# Fitting a helical minibinder to a Rieske domain

How does a small helical protein hold on to a surface that is part oily and part charged? Our target is a Rieske domain-containing protein from Ktedonobacterales, and the site mixes strands and loops, with hydrophobic side chains lying among arginines. A binder must cover the former without stranding the latter.

The target sequence: MQYHVCHESDIPRGERRSYTVKNIPITLIHSEHGEFYAIYSICPHQRGPLGEGTLTGLTEANQPGDEFGYSRAGEIIRCPWHSFAFDVTTGSCLTAPDKYRVRTYQVKVDKQEVFLEI

The starting binder, 78 residues long: SNYMYMDKDLLMDLINVLVLMEIDDEGNSLYQIYKQIEPDKKEVLEVVKKVEKKIKEGKFKEKDVKEAKKLIEEIKKQ

Folding the sequences together gives this model.
């Protein structure tokens, strides 16, 4: 089923906003590159408020001396309780992808209105 | 002895697995029970019966099924 949630301007790029949709706690994320994502608002680690987390991008440098790269701004959300970070596009935990995963939902934008598929 | 008290941490763990499995109706029903001041174990178990049926009839990742069954067993033992 498809549910109307908000107007796209309700969530500026790089921001996120929490909603209850069909009794489900869901967080909508508007990435820095203009895409919308939706995740379940409760962190799988210890039930923290993932939807209140900090949005960031991805900093990549695995070895000392490597030049740091930054990408995917607004596509990583970090739980405020224990700092586990999740990829909002896949729901995978960055540091423990085989242990923690959060449910994602399909988002559709039609005429600047944001809809959620549940 | 009356074990009407429901372990809310255990209930939320089950809800999270069900949401991951896209068992949304039952996951949402359990979340509404979870929000009650004193969640009713009888209501939880009625929803759990529906979950067990969906797990039996559906196709889900083996890891998720194993975790859901473990949590259901723990809930029943309370």

Every structure here, and every gain or loss in binding, comes from computation and has not been checked by experiment. Each step makes one or more substitutions in the best binder so far, which we call the current lead.

## Helix 1 and the target's Arg47

True or false: changing Asp13 to Leu strengthens binding. False; predicted binding gets weaker. Asp13, on the binder's first helix, forms a salt bridge with the target's Arg47. Leucine is similar in size but cannot pair with a charge, and the variant has no reliable docked position. The ion pair probably helps locate this helix.

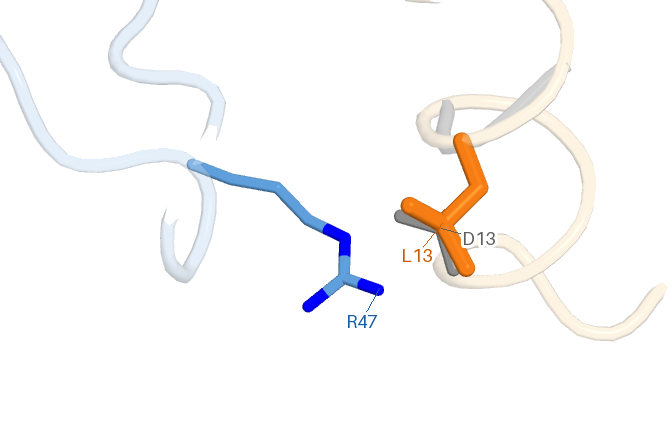
Asp13 to Leu beside the target's Arg47, overlaid on the earlier pose, with the old side chain gray, the new one orange and target residues blue. Throughout, dashed lines are the polar contacts of just the one model drawn; the description keeps to bonds found in a majority of the models.

Can an Asp9 to Ile variant out-bind the current lead? No, it is predicted to fall short. One turn away on the same helix, Asp9 also meets the target's Arg47, through packing, a salt bridge and a backbone hydrogen bond. With isoleucine, the complex cannot be modelled with confidence. This edge seems to prefer acids to hydrocarbon, so both aspartates stay.

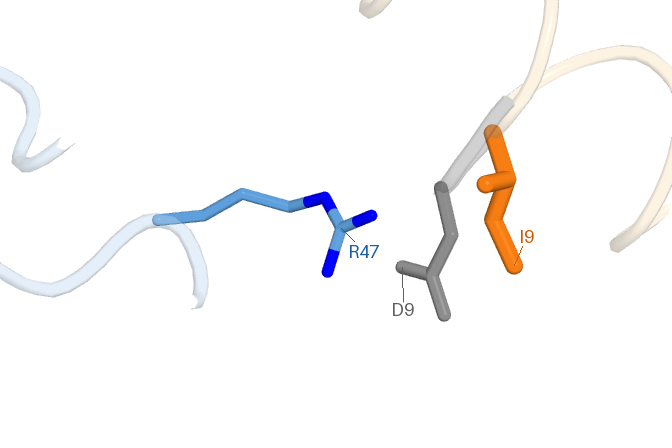
Asp9 to Ile near the target's Arg47, superimposed on the earlier pose.

## Along both helices and the loop between them

With Asn16 to Thr and Leu20 to Asp, is binding better, worse or the same? Worse, by prediction. Further along helix 1, Asn16 only grazes the target's Tyr40 and residues 42 to 44, while Leu20 rests against its Arg101, Val102 and Arg103. An acid might seem natural there, but arginines also offer hydrocarbon stems for packing. Losing that contact could be the cost, though no dependable pose emerges and the two substitutions cannot be separated.

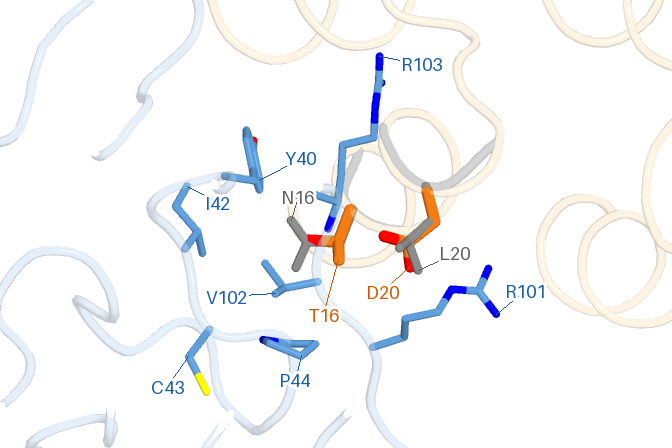
Asn16 to Thr and Leu20 to Asp, placed on the earlier pose, with target residues including Tyr40, Ile42, Arg101 and Arg103.

What do Tyr31 to Phe and Gln32 to Met do to complex formation? It is predicted to be disfavoured. On helix 2, Tyr31 lies against the target's Pro25, and Gln32 touches its Asn23 and hydrogen-bonds to that residue's backbone. Both substitutions remove polar groups while roughly preserving size. The variant's placement is uncertain, so we can only suspect that one of those groups is missed.

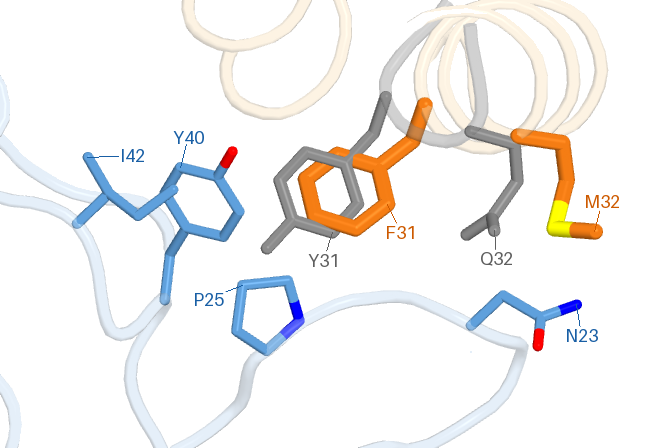
Tyr31 to Phe and Gln32 to Met, with the target's Asn23, Pro25, Tyr40 and Ile42.

True or false: Glu22 to Lys with Asp24 to Ala tightens the complex. False; binding is expected to weaken. Glu22, in the binder's connecting loop, packs against the target's Arg103, and Asp24 on helix 2 forms a salt bridge with it. The variant removes both acids and brings in a positive charge, and it finds no convincing pose. An electrostatic mismatch is the likely reason.

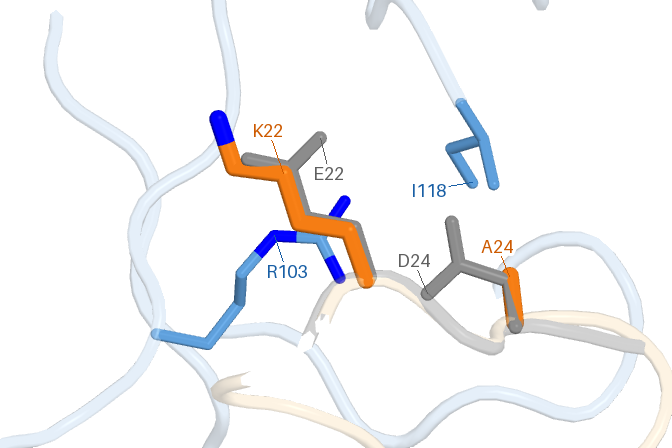
Glu22 to Lys and Asp24 to Ala, overlaid on the earlier pose, with the target's Arg103 and Ile118.

Can a variant with Gly27 to Leu and Lys63 to Arg out-bind the current lead? Yes, it is predicted to. Gly27 on helix 2 makes no lasting contact, whereas leucine reaches the target's Ile24. On helix 4, Arg63 keeps the lysine's hydrogen bond to the backbone of the target's Asp98, but sits near the like charge of its Arg101. The binder's Asn28 also gains a hydrogen bond to the target's Asn23, while Gln32 stops packing there. The new hydrophobic contact is a plausible source of the gain, although neither substitution is tested alone. Both are carried forward.

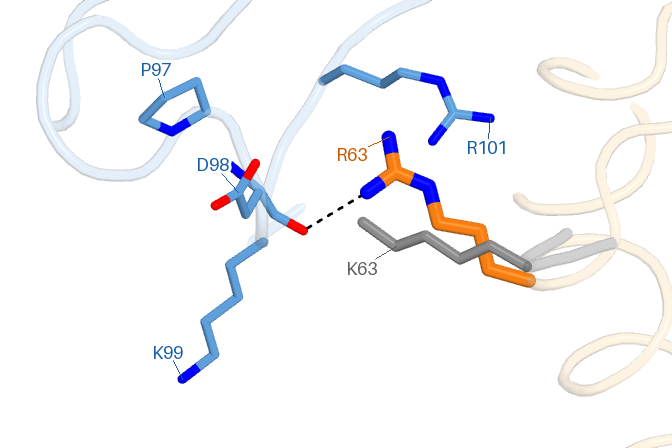
Lys63 to Arg, with the target's Pro97, Asp98, Lys99 and Arg101.

Is an Asn28 to Gly variant better, worse or the same? Much better, in the prediction. Asn28 on helix 2 gives up its hydrogen bond to the target's Asn23, and glycine merely brushes that residue and its neighbour Lys22. Meanwhile, the binder's Asp24 now packs against the target's Ile24, and Gln32 regains its packing on Asn23. Removing the side chain may let the helix settle more comfortably, which can be worth more than one hydrogen bond. Gly28 joins the current lead.

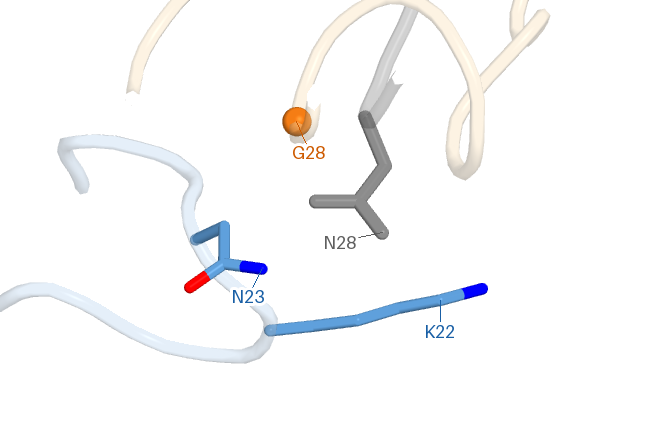
Asn28 to Gly beside the target's Lys22 and Asn23.

## Around the target's Tyr40, Arg103 and Asn23

How does Asn16 to Met affect complex formation? It is predicted to be strongly disfavoured. In the current lead, Asn16 on helix 1 touches the target's Tyr40 and hydrogen-bonds to it. Methionine spreads across the target's Tyr40, Ile42 and Pro44, but cannot keep that bond. The binder's Asp9 also loses its packing on the target's Arg47, and the hydrogen bond from Gln32 shifts to the backbone of the target's Asn23. In this setting, the wider contact apparently fails to repay the loss of a polar partner for Tyr40.

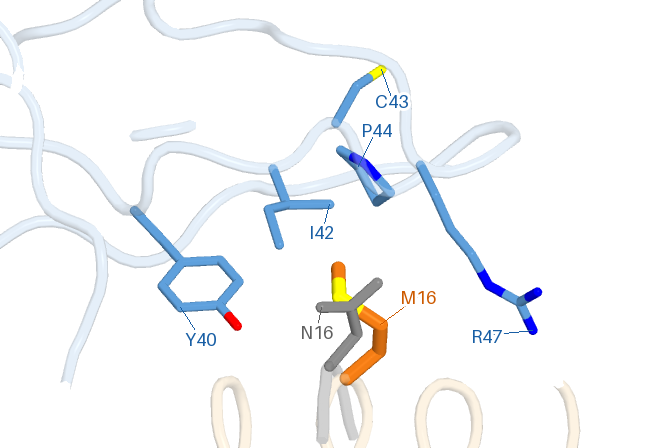
Asn16 to Met, with the target's Tyr40, Ile42, Cys43, Pro44 and Arg47.

True or false: Val19 to Phe with Asp24 to Trp strengthens binding. False; predicted binding is far weaker. Val19 on helix 1 fits against the target's Tyr40 and Arg103, and its backbone hydrogen-bonds to that arginine. Asp24 pairs with the same arginine and touches the target's Ile24 and Ile118. No trustworthy pose results, perhaps because large rings crowd these spots, the salt bridge is gone, or both.

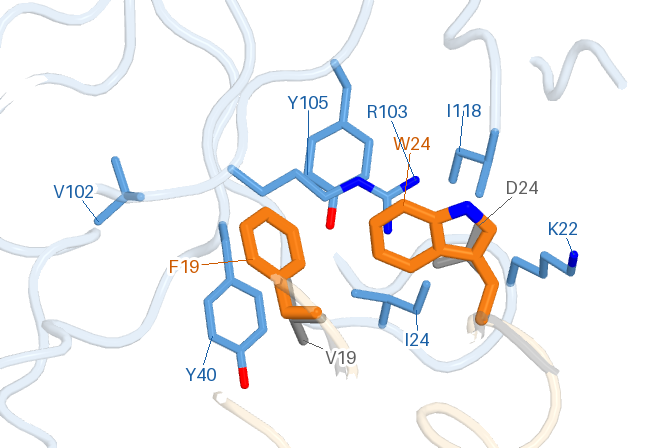
Val19 to Phe and Asp24 to Trp, superimposed on the earlier pose, with target residues including Ile24, Tyr40, Arg103 and Ile118.

Can a Glu22 to Asn variant out-bind the current lead? No, it is predicted to fall far short. This loop residue still packs against the target's Arg103 and even adds a hydrogen bond to it, so the contacts do not explain the drop. Asparagine is both shorter and uncharged, and either difference could matter.

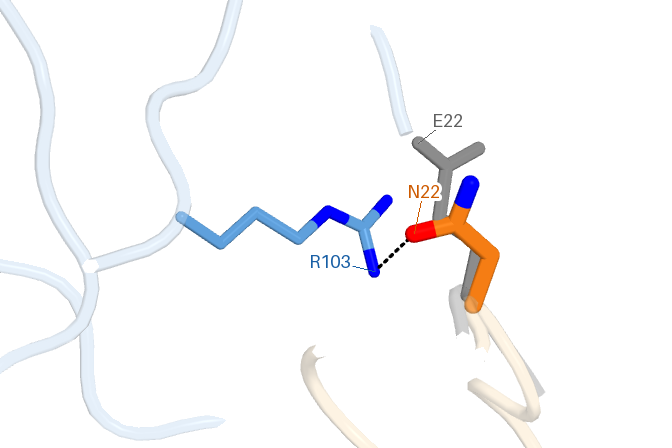
Glu22 to Asn beside the target's Arg103.

With Gly28 to Leu and Gln32 to Thr, is binding better, worse or the same? It is computed to be much worse. Leu28 packs against the target's Lys22 and Ile24, and Thr32 keeps a hydrogen bond to its Asn23 but no longer packs there. Helix 2 changes partners more widely: Tyr31 gains contacts with the target's Asn23 and Ile24 and a hydrogen bond to its Tyr40, while Asp24 leaves Ile24 and Asp25 loses a salt bridge to the target's Lys22. Bulk at position 28 may displace the helix, which would fit the earlier gain with glycine, but the threonine could share the blame.

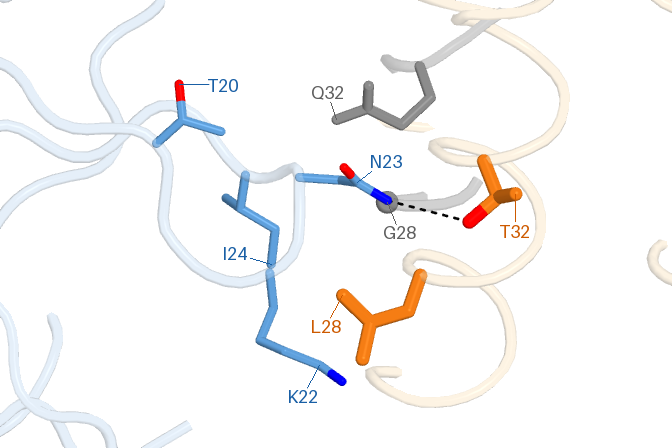
Gly28 to Leu and Gln32 to Thr, with the target's Thr20, Lys22, Asn23 and Ile24.

## Across the binding face

What follows for complex formation from Leu20 to Tyr, Leu27 to Tyr, Tyr31 to Ser and Arg63 to Asp? It is predicted to be heavily disfavoured. Leu20, Leu27 and Tyr31 pack against the target's Arg101, Ile24 and Pro25 respectively, while Arg63 by now only skims its Asp98 and Lys99. Enlarging two packing residues and shrinking a third may spoil the fit, but with no settled pose we cannot single out a cause.

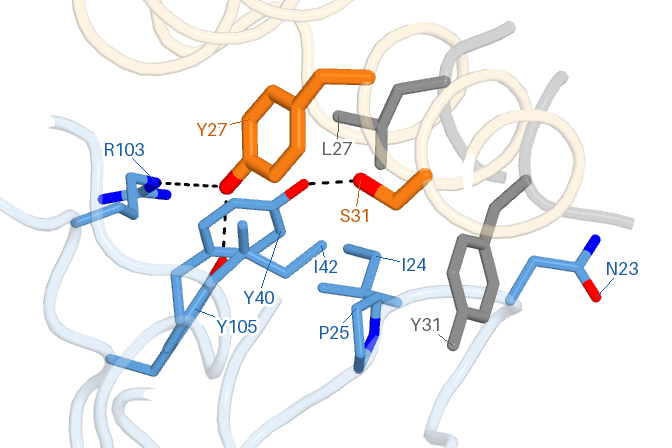
Leu27 to Tyr and Tyr31 to Ser, with target residues including Ile24, Pro25 and Tyr40.

True or false: Val19 to Asp, Glu22 to Asp, Gln32 to Arg and Asp64 to Glu together improve binding. False; the prediction is far weaker binding, with no clear docking arrangement. These positions supply packing on the target's Tyr40 and Arg103, a hydrogen bond to its Asn23 and, from Asp64 on helix 4, a salt bridge to its Arg101. Burying a charge against Tyr40 at position 19 could be costly, though it is only one of four suspects.

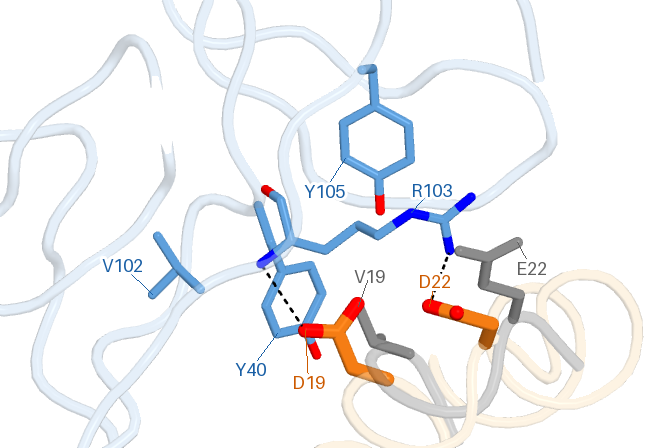
Val19 to Asp and Glu22 to Asp, with the target's Tyr40, Val102, Arg103 and Tyr105.

Can a variant with Met6 to Val, Asn16 to Met, Val19 to Pro and Tyr31 to His out-bind the current lead? Yes, and by a wide predicted margin. Position 6, in a loop, has no persistent target contact before or after. Met16 covers the target's Tyr40, Ile42 and Arg47. Pro19 preserves the valine's packing on Tyr40 and Arg103, along with its backbone hydrogen bond to Arg103. His31 keeps the contact with the target's Pro25 and also packs against and hydrogen-bonds to Tyr40, which the binder's Leu27 now touches too. In exchange, Asp9 and Asp24 lose packing on the target's Arg47 and Ile24 respectively, and Gln32 loses its hydrogen bond to Asn23.

Recall that Met16 alone fared badly. Here His31 may take over as the polar partner of Tyr40, freeing position 16 to be hydrophobic. That remains an inference, since all four substitutions arrive together, and all four are kept.

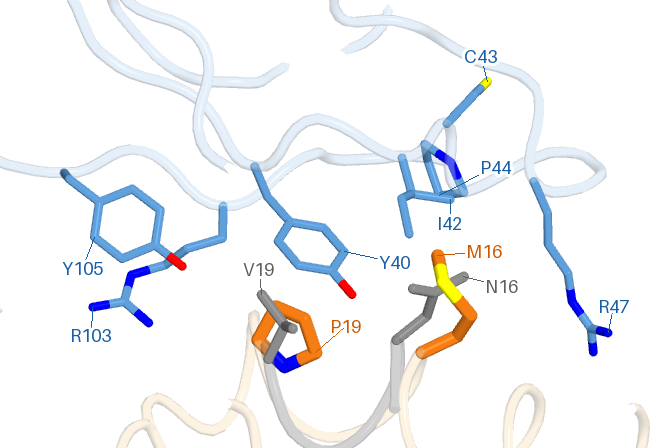
Asn16 to Met and Val19 to Pro, with target residues including Tyr40, Ile42, Arg47 and Arg103.

With Ile15 to Leu, Met16 to Leu, Glu22 to Asp and Gln32 to Asn, is binding better, worse or the same? Far worse, as modelled. Where Ile15 hardly reaches the target's Tyr40, Leu15 makes a backbone hydrogen bond to it, and Asp22 adds a salt bridge to the target's Arg103. But Leu16 touches the target's Ile42 and Pro44 while giving up Tyr40 and Arg47, and Asn32 scarcely reaches its Asn23. The binder's Leu27 also leaves Tyr40, and Leu20 leaves Arg103. Thinner packing around these two target residues may outweigh the new polar bonds.

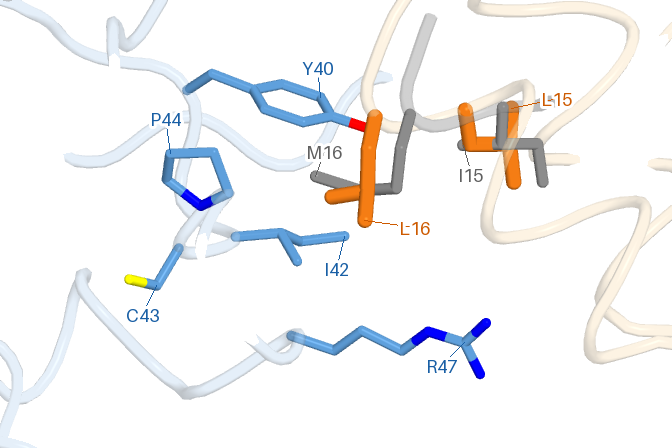
Ile15 to Leu and Met16 to Leu, with the target's Tyr40, Ile42, Cys43, Pro44 and Arg47.

What does Glu22 to Asp do to complex formation on its own? It is predicted to be disfavoured. Aspartate keeps the packing on the target's Arg103 and adds a salt bridge, but the binder's Leu20 again loses contact with that arginine. Since asparagine also fared poorly here, the length of glutamate may matter as well as its charge. Glu22 stays.

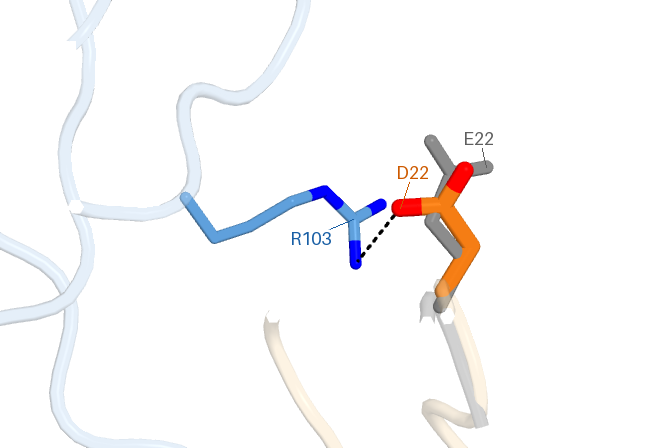
Glu22 to Asp beside the target's Arg103.

## What this target asks of a binder

The best design overall carries Val6, Met16, Pro19, Leu27, Gly28, His31 and Arg63. It is predicted to bind far better than the starting binder, and its interface is modelled with confidence.

Its sequence: SNYMYVDKDLLMDLIMVLPLMEIDDELGSLHQIYKQIEPDKKEVLEVVKKVEKKIKEGKFKERDVKEAKKLIEEIKKQ

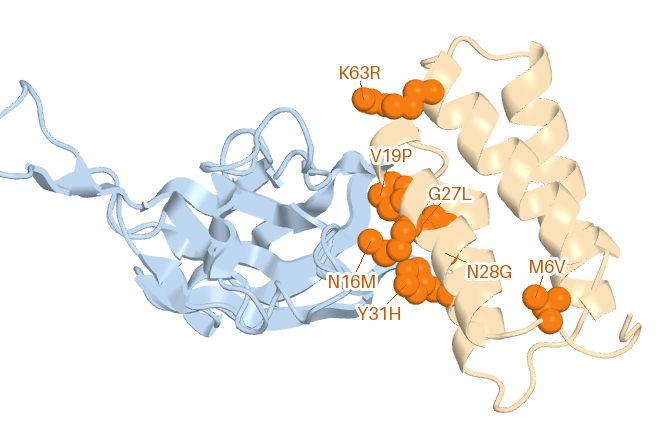
The whole final complex, with the target pale blue, the binder pale orange and the side chains that differ from the start as orange spheres.

The predictions favour a close-fitting, largely nonpolar centre. The binder's Met16, Pro19, Leu27 and His31 surround the target's Tyr40, with the histidine supplying a hydrogen bond. Met12 and Met16 cover the target's Ile42, Leu27 its Ile24, and His31 its Pro25. Methionine at position 16 is favoured only in combination with other substitutions.

Around that centre, the predictions favour acids facing the target's basic residues: Asp13 for Arg47, Asp24 for Arg103 and Asp25 for Lys22. The target's arginines also take packing, Arg103 from the binder's Pro19, Leu20 and Glu22, and Arg101 from Leu20. Beside the target's Asn23, the preference is for glycine at position 28 and the reach of glutamine at 32.

The predictions argue against replacing Asp9 or Asp13 with hydrocarbon, and against shortening Glu22. Less certainly, because those substitutions come in groups, they discourage large rings at positions 19, 20, 24 and 27, acids at 19 and 20, and bulk at 28. An added hydrogen bond or salt bridge is no guarantee of better predicted binding, so judge each one by what happens to the packing around it.